Mutating a minibinder against a PAS domain-containing protein

The target is a PAS domain-containing protein from Parvibaculaceae, possibly just one domain of it.

Target sequence: MRDNGPGREVPGWSTPAFDPNFVRSVKTPFSGQYDDLPAVSNGMELTHVGREMLAYWHGTRGTNPMPDTSQISPKDFRELLPYSRYLSWEAADDLRIRVFGSALSTAFGADLTGTNLLDLMGPDQYDDELAAFKMLHGQPCGSVTIRRSYIAGGGSREIELLHLPVAAISNSGDGMTNGDRIIGSIMLREVPDHWDGTSDRSKPMDLLERSFIDIGFGVPDGAEL

Starting binder: NEEELEELKIEYLMLKLELFVKEDNPDDSNEEEIEELKEELEEVKEEIRELIEEMEEEEEEEE

This is the structural model for those sequences.
């Protein structure tokens, strides 16, 4: 299967995406570390899923600035996978979605695996989003954004997007940092009692808030990117 | 069957990520493992497709 298109349609019944009981049952990751867990620089609390992903990432990196891709073991964060995405820098303007969680596919109405994440940005947001994604490895740091996602039948919901850097093991032989990775999670800030519909993918998500996570190297200045 | 579908999707995601990491850094020692992962991935993908079709048929028959 080649997933180079804009995504594959997913039936709306295919998973109980963002079901509160399912979300609350997410187990602590096998290698999660909660001692000295980095905090979001503006003091906000992460969703349960985001906190567990950060704990996994933090425990996996140990004393290094970030994990490398060989340390990423999906068995160790199995319960987070439905809410996860794994991204790969394939070029300066190509941040490719390599794994797109099943709950995310249901919420957005498509499996976006294989798409360039940057192609999903609105034209007015592109430069700022690109800069923010590059800071993950450049600072380095983590990032958290809060976005408003619009629902196809009307209404909207706020989502938390967490992104954390993962280092490439090897280059393609050109000496560039091609192959740097990003692991992330997406979760509703307020999980509804009932399924509220799929996202309207014709509308870019509104950026409500952007903050960074100081992973030991500071964060970008507080200007909105 | 929703629990079964979710378990299959999680397995699919695990295999896909494991395959991606291994293909990104291939060597002679993991070529057979990569081929085995590709086979497992296709098997799980087919199981997911079949279960989805079964569930859609059940939903239509409830009319």
């Amino acid at each position: 299967m080649r997933d180079n298109g804009p995504g594959r349609e997913v039936p709306g019944w295919s998973t109980p995406a963002f079901d509160p009981n399912f979300v609350r049952s997410v187990k602590t990751p096998f290698s999660g570390q909660y001692d000295d867990l980095p905090a979001v620089s503006n003091g906000m609390e992460l969703t349960h899923v985001g906190r567990e992903m950060l704990a996994y990432w933090h425990g996996t990196r140990g004393t290094n600035p970030m994990p490398d891709t060989s340390q990423i073991s999906p068995k160790d964060f199995r319960e987070l996978l439905p809410y996860s995405r794994y991204l790969s820098w394939e070029a300066a303007d190509d941040l490719r979605i390599r794994v797109f969680g099943s709950a995310l596919s249901t919420a957005f109405g498509a499996d976006l695996t294989g798409t360039n994440l940057l192609d999903l940005m609105g034209p007015d947001q592109y430069d700022d989003e690109l800069a923010a994604f590059k800071m993950l490895h450049g600072q380095p740091c983590g990032s958290v954004t809060i976005r408003r996602s619009y629902i196809a039948g009307g209404g909207s919901r706020e989502i938390e997007l967490l992104h954390l850097p993962v280092a490439a093991i090897s280059n393609s032989g050109d000496g560039m940092t091609n192959g740097d990775r990003i692991i992330g999670s997406i979760m509703l800030r307020e999980v509804p009692d009932h399924w509220d519909g799929t996202s309207d993918r014709s509308k870019p998500m509104d950026l409500l808030e952007r903050s960074f996570i100081d992973i030991g190297f500071g964060v970008p200045d507080g200007a909105e990117l | 069957n929703e629990e079964e579908l979710e378990e299959l999707k999680i397995e699919y995601l695990m295999l896909k990520l494991e395959l991606f990491v291994k293909e990104d850094n291939p060597d002679d020692s993991n070529e057979e493992e990569i081929e085995e992962l590709k086979e497992e991935l296709e098997e799980v993908k087919e199981e997911i497709r079949e279960l989805i079709e079964e569930m859609e048929e059940e939903e239509e028959e409830e009319e």

Every structure and binding effect here is computed by a prediction model, so each is a presumably reasonable guess rather than a measurement.

1. In the binder's first helix, Glu2 grazes target Trp13 and Asp24 forms a salt bridge with target Arg181. What do E2K and D24E do? Prediction: The mutant is expected to be a weaker binder, so the starting sequence remains the working design. Lys2 finds no steady partner and Glu24 keeps the bridge, leaving no clear explanation in the contacts.

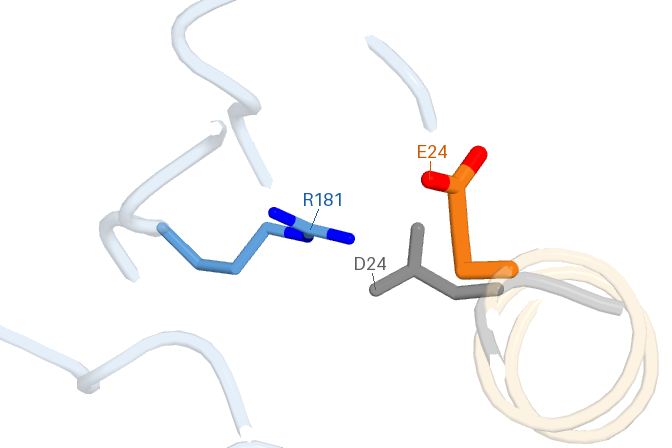
D24E beside target Arg181, with the old side chain gray, the new one orange and target residues blue. These views use one predicted model apiece and draw its polar contacts as dashes; the text goes by what most predictions agree on, which may be fewer bonds.

2. Along the same helix, Lys9 touches target Ser102 and hydrogen-bonds to the Ser14 backbone, Leu17 rests on target Pro74, Phe77, Tyr86 and Val99, and Val21 brushes target Thr69. What follows from K9Q, L17M and V21A? Prediction: Binding is expected to be about the same, and the working design stays. The hydrogen bond and the Phe77 and Thr69 contacts disappear, apparently at little net cost.

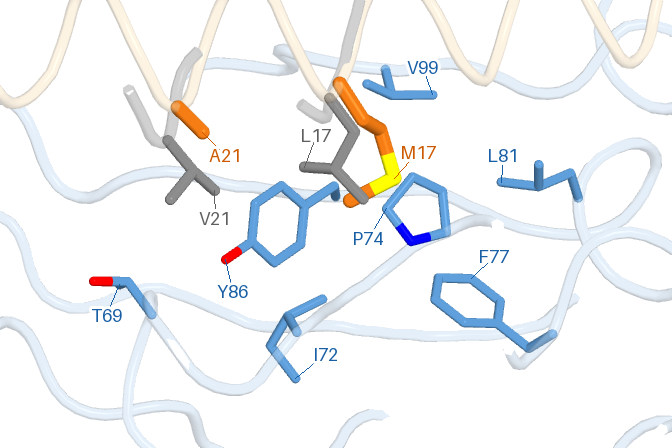
L17M and V21A near target Thr69, Pro74, Phe77, Tyr86 and Val99.

3. Binder Glu7 pairs with target Arg78, while Lys16 skims target Asp3, Arg98 and Thr113. How does a mutant with E7D and K16W fare? Prediction: It is expected to be a comparable binder and is not kept. The shorter Asp7 scarcely reaches Arg78, while Trp16 meets target Pro6 and hydrogen-bonds to the Arg98 backbone. Loss and gain may cancel.

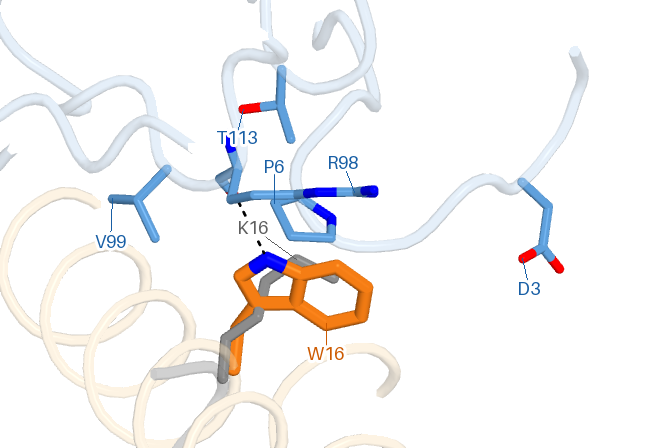
K16W with target Asp3, Pro6, Arg98 and Thr113.

4. Binder Leu13, midway along the first helix, lies against target Leu81 and Gly101. Does L13V matter? Prediction: No real change in binding is expected, and Leu13 stays. Valine keeps both contacts, suggesting that a smaller aliphatic side chain suffices.

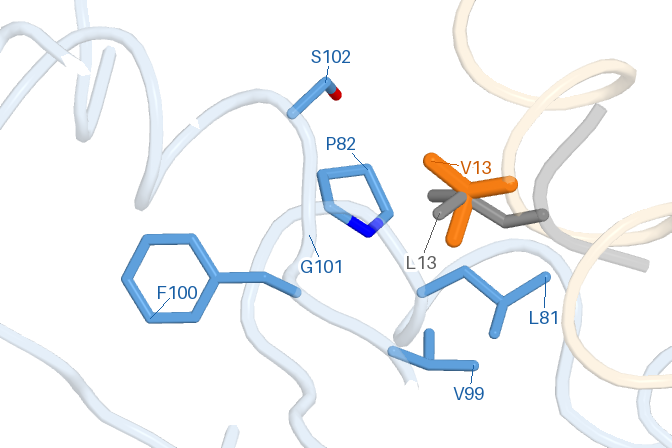
L13V facing target Leu81 and Gly101.

5. Binder Ile10 sits against target Arg78 and Pro82. What is the effect of I10K? Prediction: This mutant is expected to be a stronger binder and becomes the working design. Lys10 keeps both contacts and adds a salt bridge to target Glu79, while binder Glu7 gains a backbone hydrogen bond with Arg78. Lysine's particular combination of a slim chain and a charged tip may outweigh repulsion from Arg78.

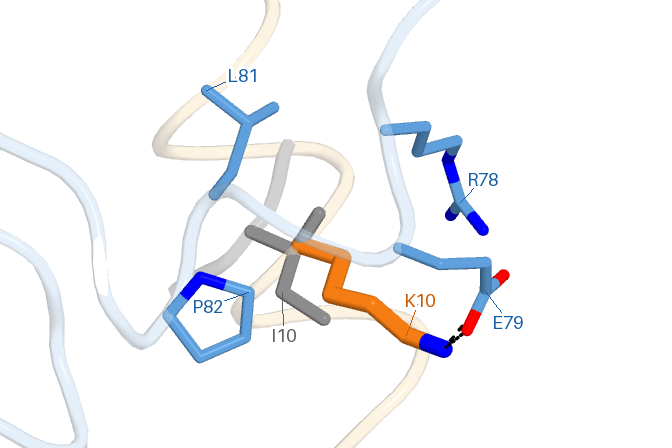
I10K among target Arg78, Glu79 and Pro82.

6. Binder Lys10 now contacts target Arg78, Glu79 and Pro82. What happens with K10R? Prediction: A far weaker binder is expected, so lysine stays. Arg10 retains the packing and the Glu79 bridge, and although binder Asn25 leaves target Ile169, the contacts do not explain so large a drop. Positive charge alone seems insufficient.

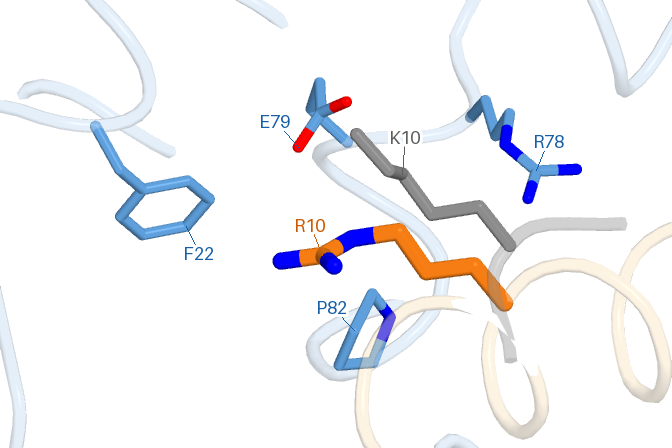
K10R among target Phe22, Arg78, Glu79 and Pro82.

7. Binder Leu13 touches target Leu81, Gly101 and Ser102, and Phe20 leans on target Tyr86, Arg98 and Arg181. What comes of L13Y with F20Q? Prediction: The mutant is expected to be a much weaker binder and is dropped. It cannot be placed reliably on the target. Tyrosine may crowd its site, or glutamine may sacrifice the ring's packing.

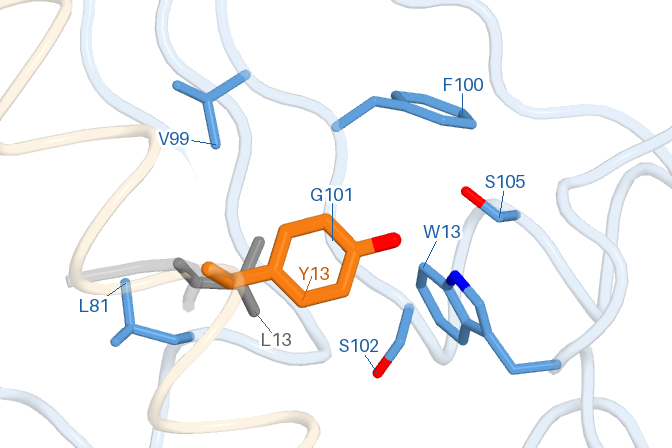
L13Y near target Leu81, Gly101 and Ser102.

8. Binder Met14 rests on target Pro74, Lys75 and Leu81, with Leu13 and Phe20 seated as before. How do L13F, M14E and F20L affect binding? Prediction: It is expected to be far weaker, and the working design stands. No dependable binding arrangement emerges. A ring at position 13 is again a suspect, though its effect is not isolated.

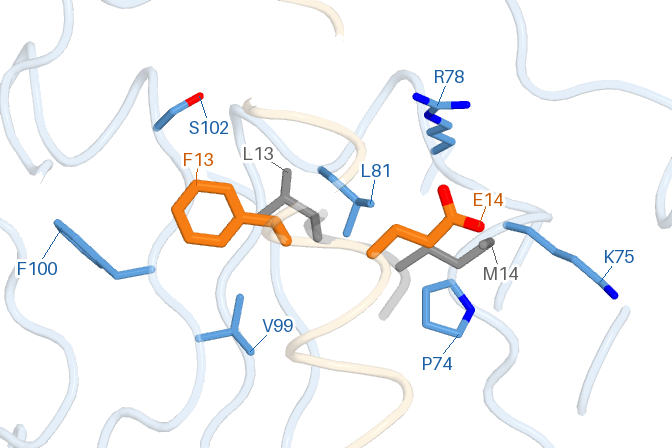
L13F and M14E with target Pro74, Lys75, Arg78 and Leu81.

9. Binder Glu11 and Asp24 form salt bridges with target Arg78 and Arg181 respectively, and Met14 covers target Pro74, Lys75 and Leu81. What about E11W, M14E and D24T? Prediction: An equivalent binder is expected, and nothing is carried forward. The binder shifts, Trp11 only grazes Arg78, and Thr24 hydrogen-bonds to Arg181. Glu14 bridges to Arg78, perhaps compensating for the lost pairs.

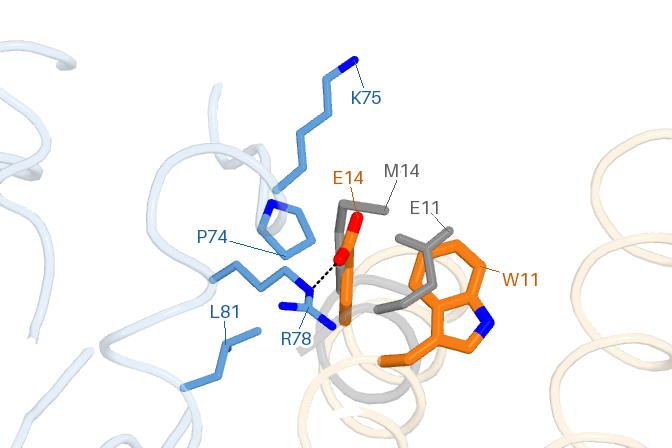
M14E and E11W beside target Pro74, Lys75 and Arg78.

10. Binder Glu23, near the end of the first helix, has no lasting target contact. What does the charge reversal E23K do? Prediction: The mutant is expected to bind about as well and is not adopted. Lys23 also lacks a partner, which probably explains the indifference.

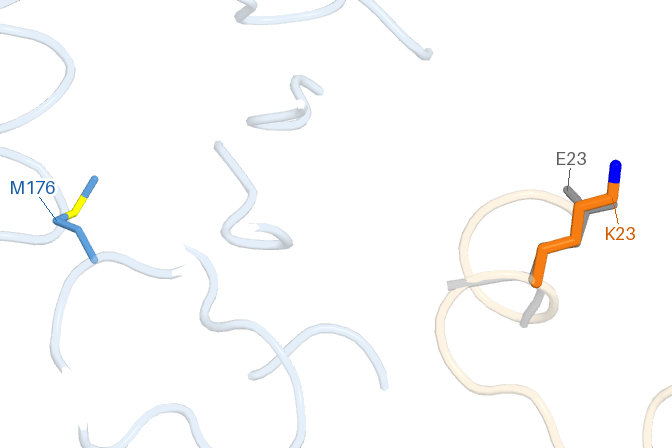
E23K with target Met176.

11. Binder Phe20 contacts target Tyr86, Arg98 and Arg181, and Asp24 pairs with that same Arg181. Where do F20L and D24N lead? Prediction: The result is expected to be a weaker binder and is set aside. In a shifted complex, Leu20 keeps only Arg98, and Asn24 trades the salt bridge for a hydrogen bond. Losing Tyr86 may matter, since mutant 9 gives up the same bridge without net harm.

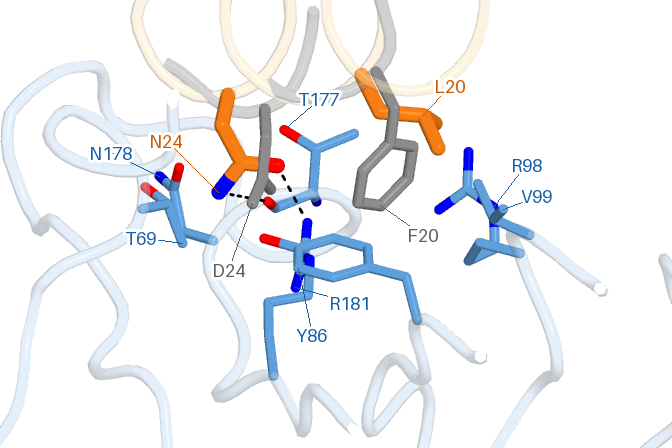
D24N and F20L near target Tyr86, Arg98 and Arg181.

12. Binder Lys10 bridges to target Glu79, and Val21 touches target Ile72. What results from K10I and V21P? Prediction: The mutant is expected to be a far weaker binder and is discarded. Its position on the target is uncertain. K10I undoes an earlier gain, and proline, lacking a backbone amide hydrogen, probably disrupts the helix.

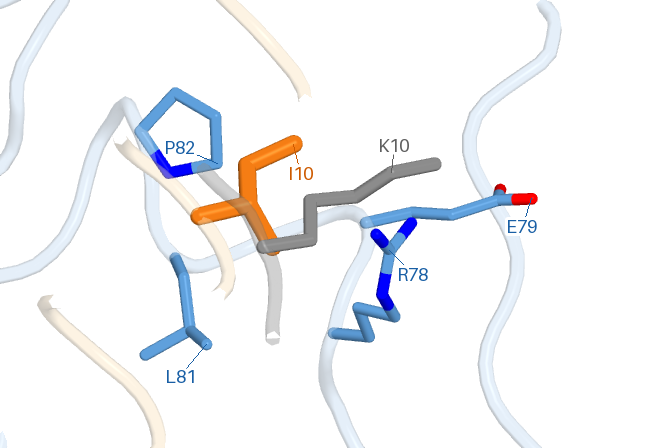
K10I beside target Arg78, Glu79 and Pro82.

13. Binder Glu6, early in the first helix, has no steady partner in the working design, while Val21 meets target Ile72. How do E6Y and V21L fare? Prediction: A stronger binder is expected, and this becomes the working design. The binder resettles, with Tyr6 on target Pro16, Ala17 and Pro82, and Leu21 on target Ile72, Pro74 and Tyr86. Either or both may help by burying more nonpolar surface.

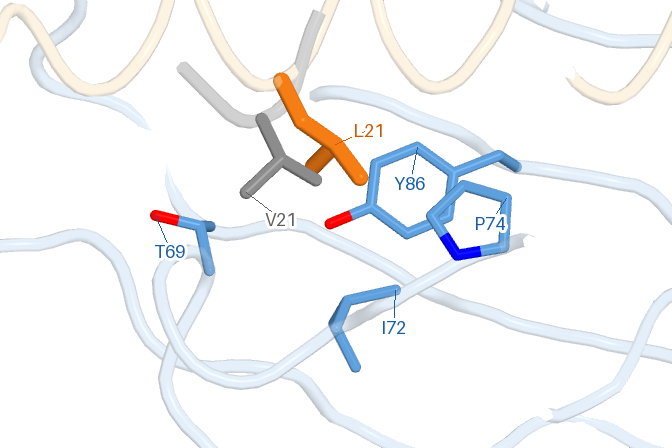
V21L among target Thr69, Ile72, Pro74 and Tyr86.

14. Binder Glu11 pairs with target Arg78, Met14 lies on target Pro74, Lys75 and Leu81, and Phe20 on target Tyr86, Arg98 and Arg181. What do E11T, M14E and F20E bring? Prediction: The mutant is expected to be a stronger binder and takes over as the working design. As the binder shifts, Arg78 receives a hydrogen bond from Thr11 and a salt bridge from Glu14. Glu20 bridges to Arg98 while still touching Tyr86, which now hydrogen-bonds to binder Asp24. Acids plausibly suit this arginine-rich surface, but no single mutation can be credited.

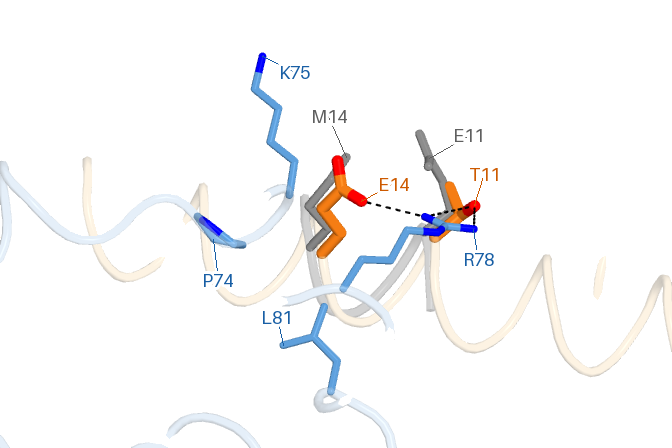
M14E and E11T beside target Pro74, Lys75 and Arg78.

15. Binder Glu14 and Glu20 pair with target Arg78 and Arg98, and Leu17 nestles among target Pro74, Phe77, Tyr86 and Val99. What follows from E14K, L17K and E20D? Prediction: A much weaker binder is expected, so none is kept. No reliable complex emerges. Lys14 may repel Arg78, Lys17 would bring charge into a nonpolar patch, and Asp20 may fall short of Arg98.

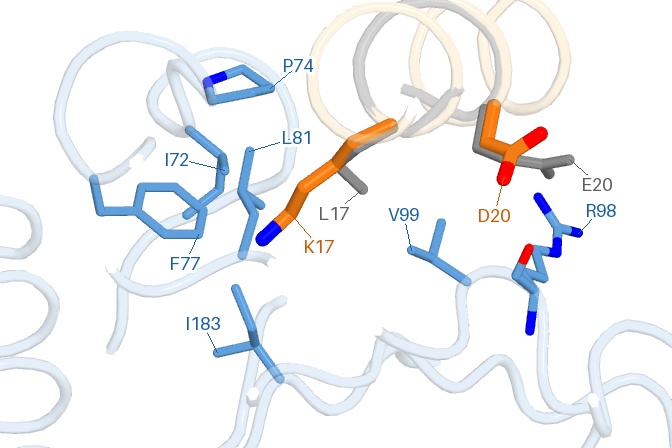
L17K and E20D, overlaid on the earlier design's pose, near target Pro74, Phe77, Arg98 and Val99.

16. Binder Lys10 pairs with target Glu79, Leu17 fills that nonpolar patch, and Ile52, in the second helix, touches target Val10 and Gly12. What do K10Y, L17Y and I52A do? Prediction: This is expected to be a far weaker binder, leaving the working design unchanged. Tyr10 loses the bridge and Ala52 loses contact. Tyr17 adds target Leu81 and a hydrogen bond to Ser84, but the binder moves, and its Glu7 and Thr11 lose hydrogen bonds with target Arg78. Any of the three mutations could contribute.

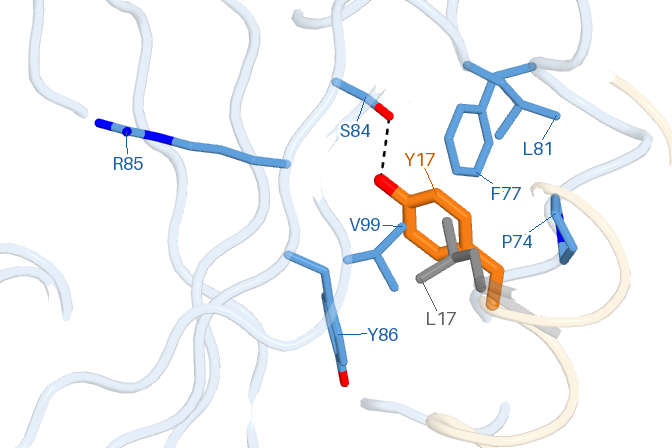
L17Y among target Pro74, Phe77, Leu81, Ser84 and Tyr86.

17. Binder Glu14 lies on target Pro74 and Lys75 and bridges to Arg78. What does E14K do alone? Prediction: The mutant is expected to be a far weaker binder, so Glu14 stays. Lys14 keeps the packing but loses the bridge, and the shifted binder's Glu20 and Asp24 let go of target Tyr86. Repulsion from Lys75 and Arg78 is a likely cause, since neutral methionine is tolerated here.

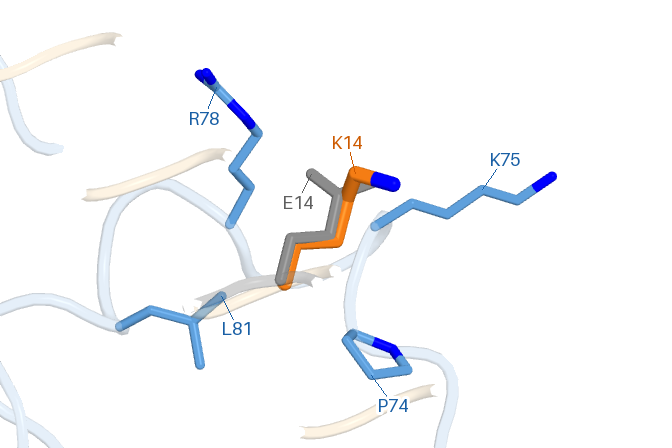
E14K beside target Pro74, Lys75 and Arg78.

The best design is mutant 14, which carries E6Y, I10K, E11T, M14E, F20E and V21L. It has a confidently modelled interface and is expected to be a far stronger binder than the starting design.

Final sequence: NEEELYELKKTYLELKLELELKEDNPDDSNEEEIEELKEELEEVKEEIRELIEEMEEEEEEEE

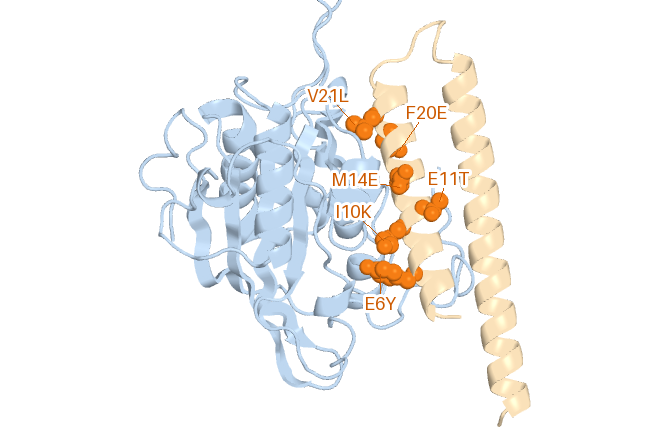
The final complex, with the target pale blue, the binder pale orange and the mutated side chains as orange spheres.

The predictions favor one main binding helix with a nonpolar center and matched charges around it. Binder Leu13 (or valine) covers target Leu81 and Gly101, Leu17 and Leu21 fill the patch around target Pro74 and Tyr86, and Tyr6 finally rests on target Phe22 and Pro82. Binder Lys10 pairs with target Glu79, the only gain traced to a single mutation. Binder Glu7, Thr11 and Glu14 surround target Arg78, while Glu20 and Asp24 meet target Arg98 and Arg181. From the second helix, Lys45 reaches target Asp3, and Ile52 touches target Val10 and Gly12.

The predictions most clearly disfavor arginine at binder position 10 and lysine at 14. Less certainly, because these come with other mutations, they argue against aromatic rings at 13, lysine or tyrosine at 17, leucine at 20 and proline at 21.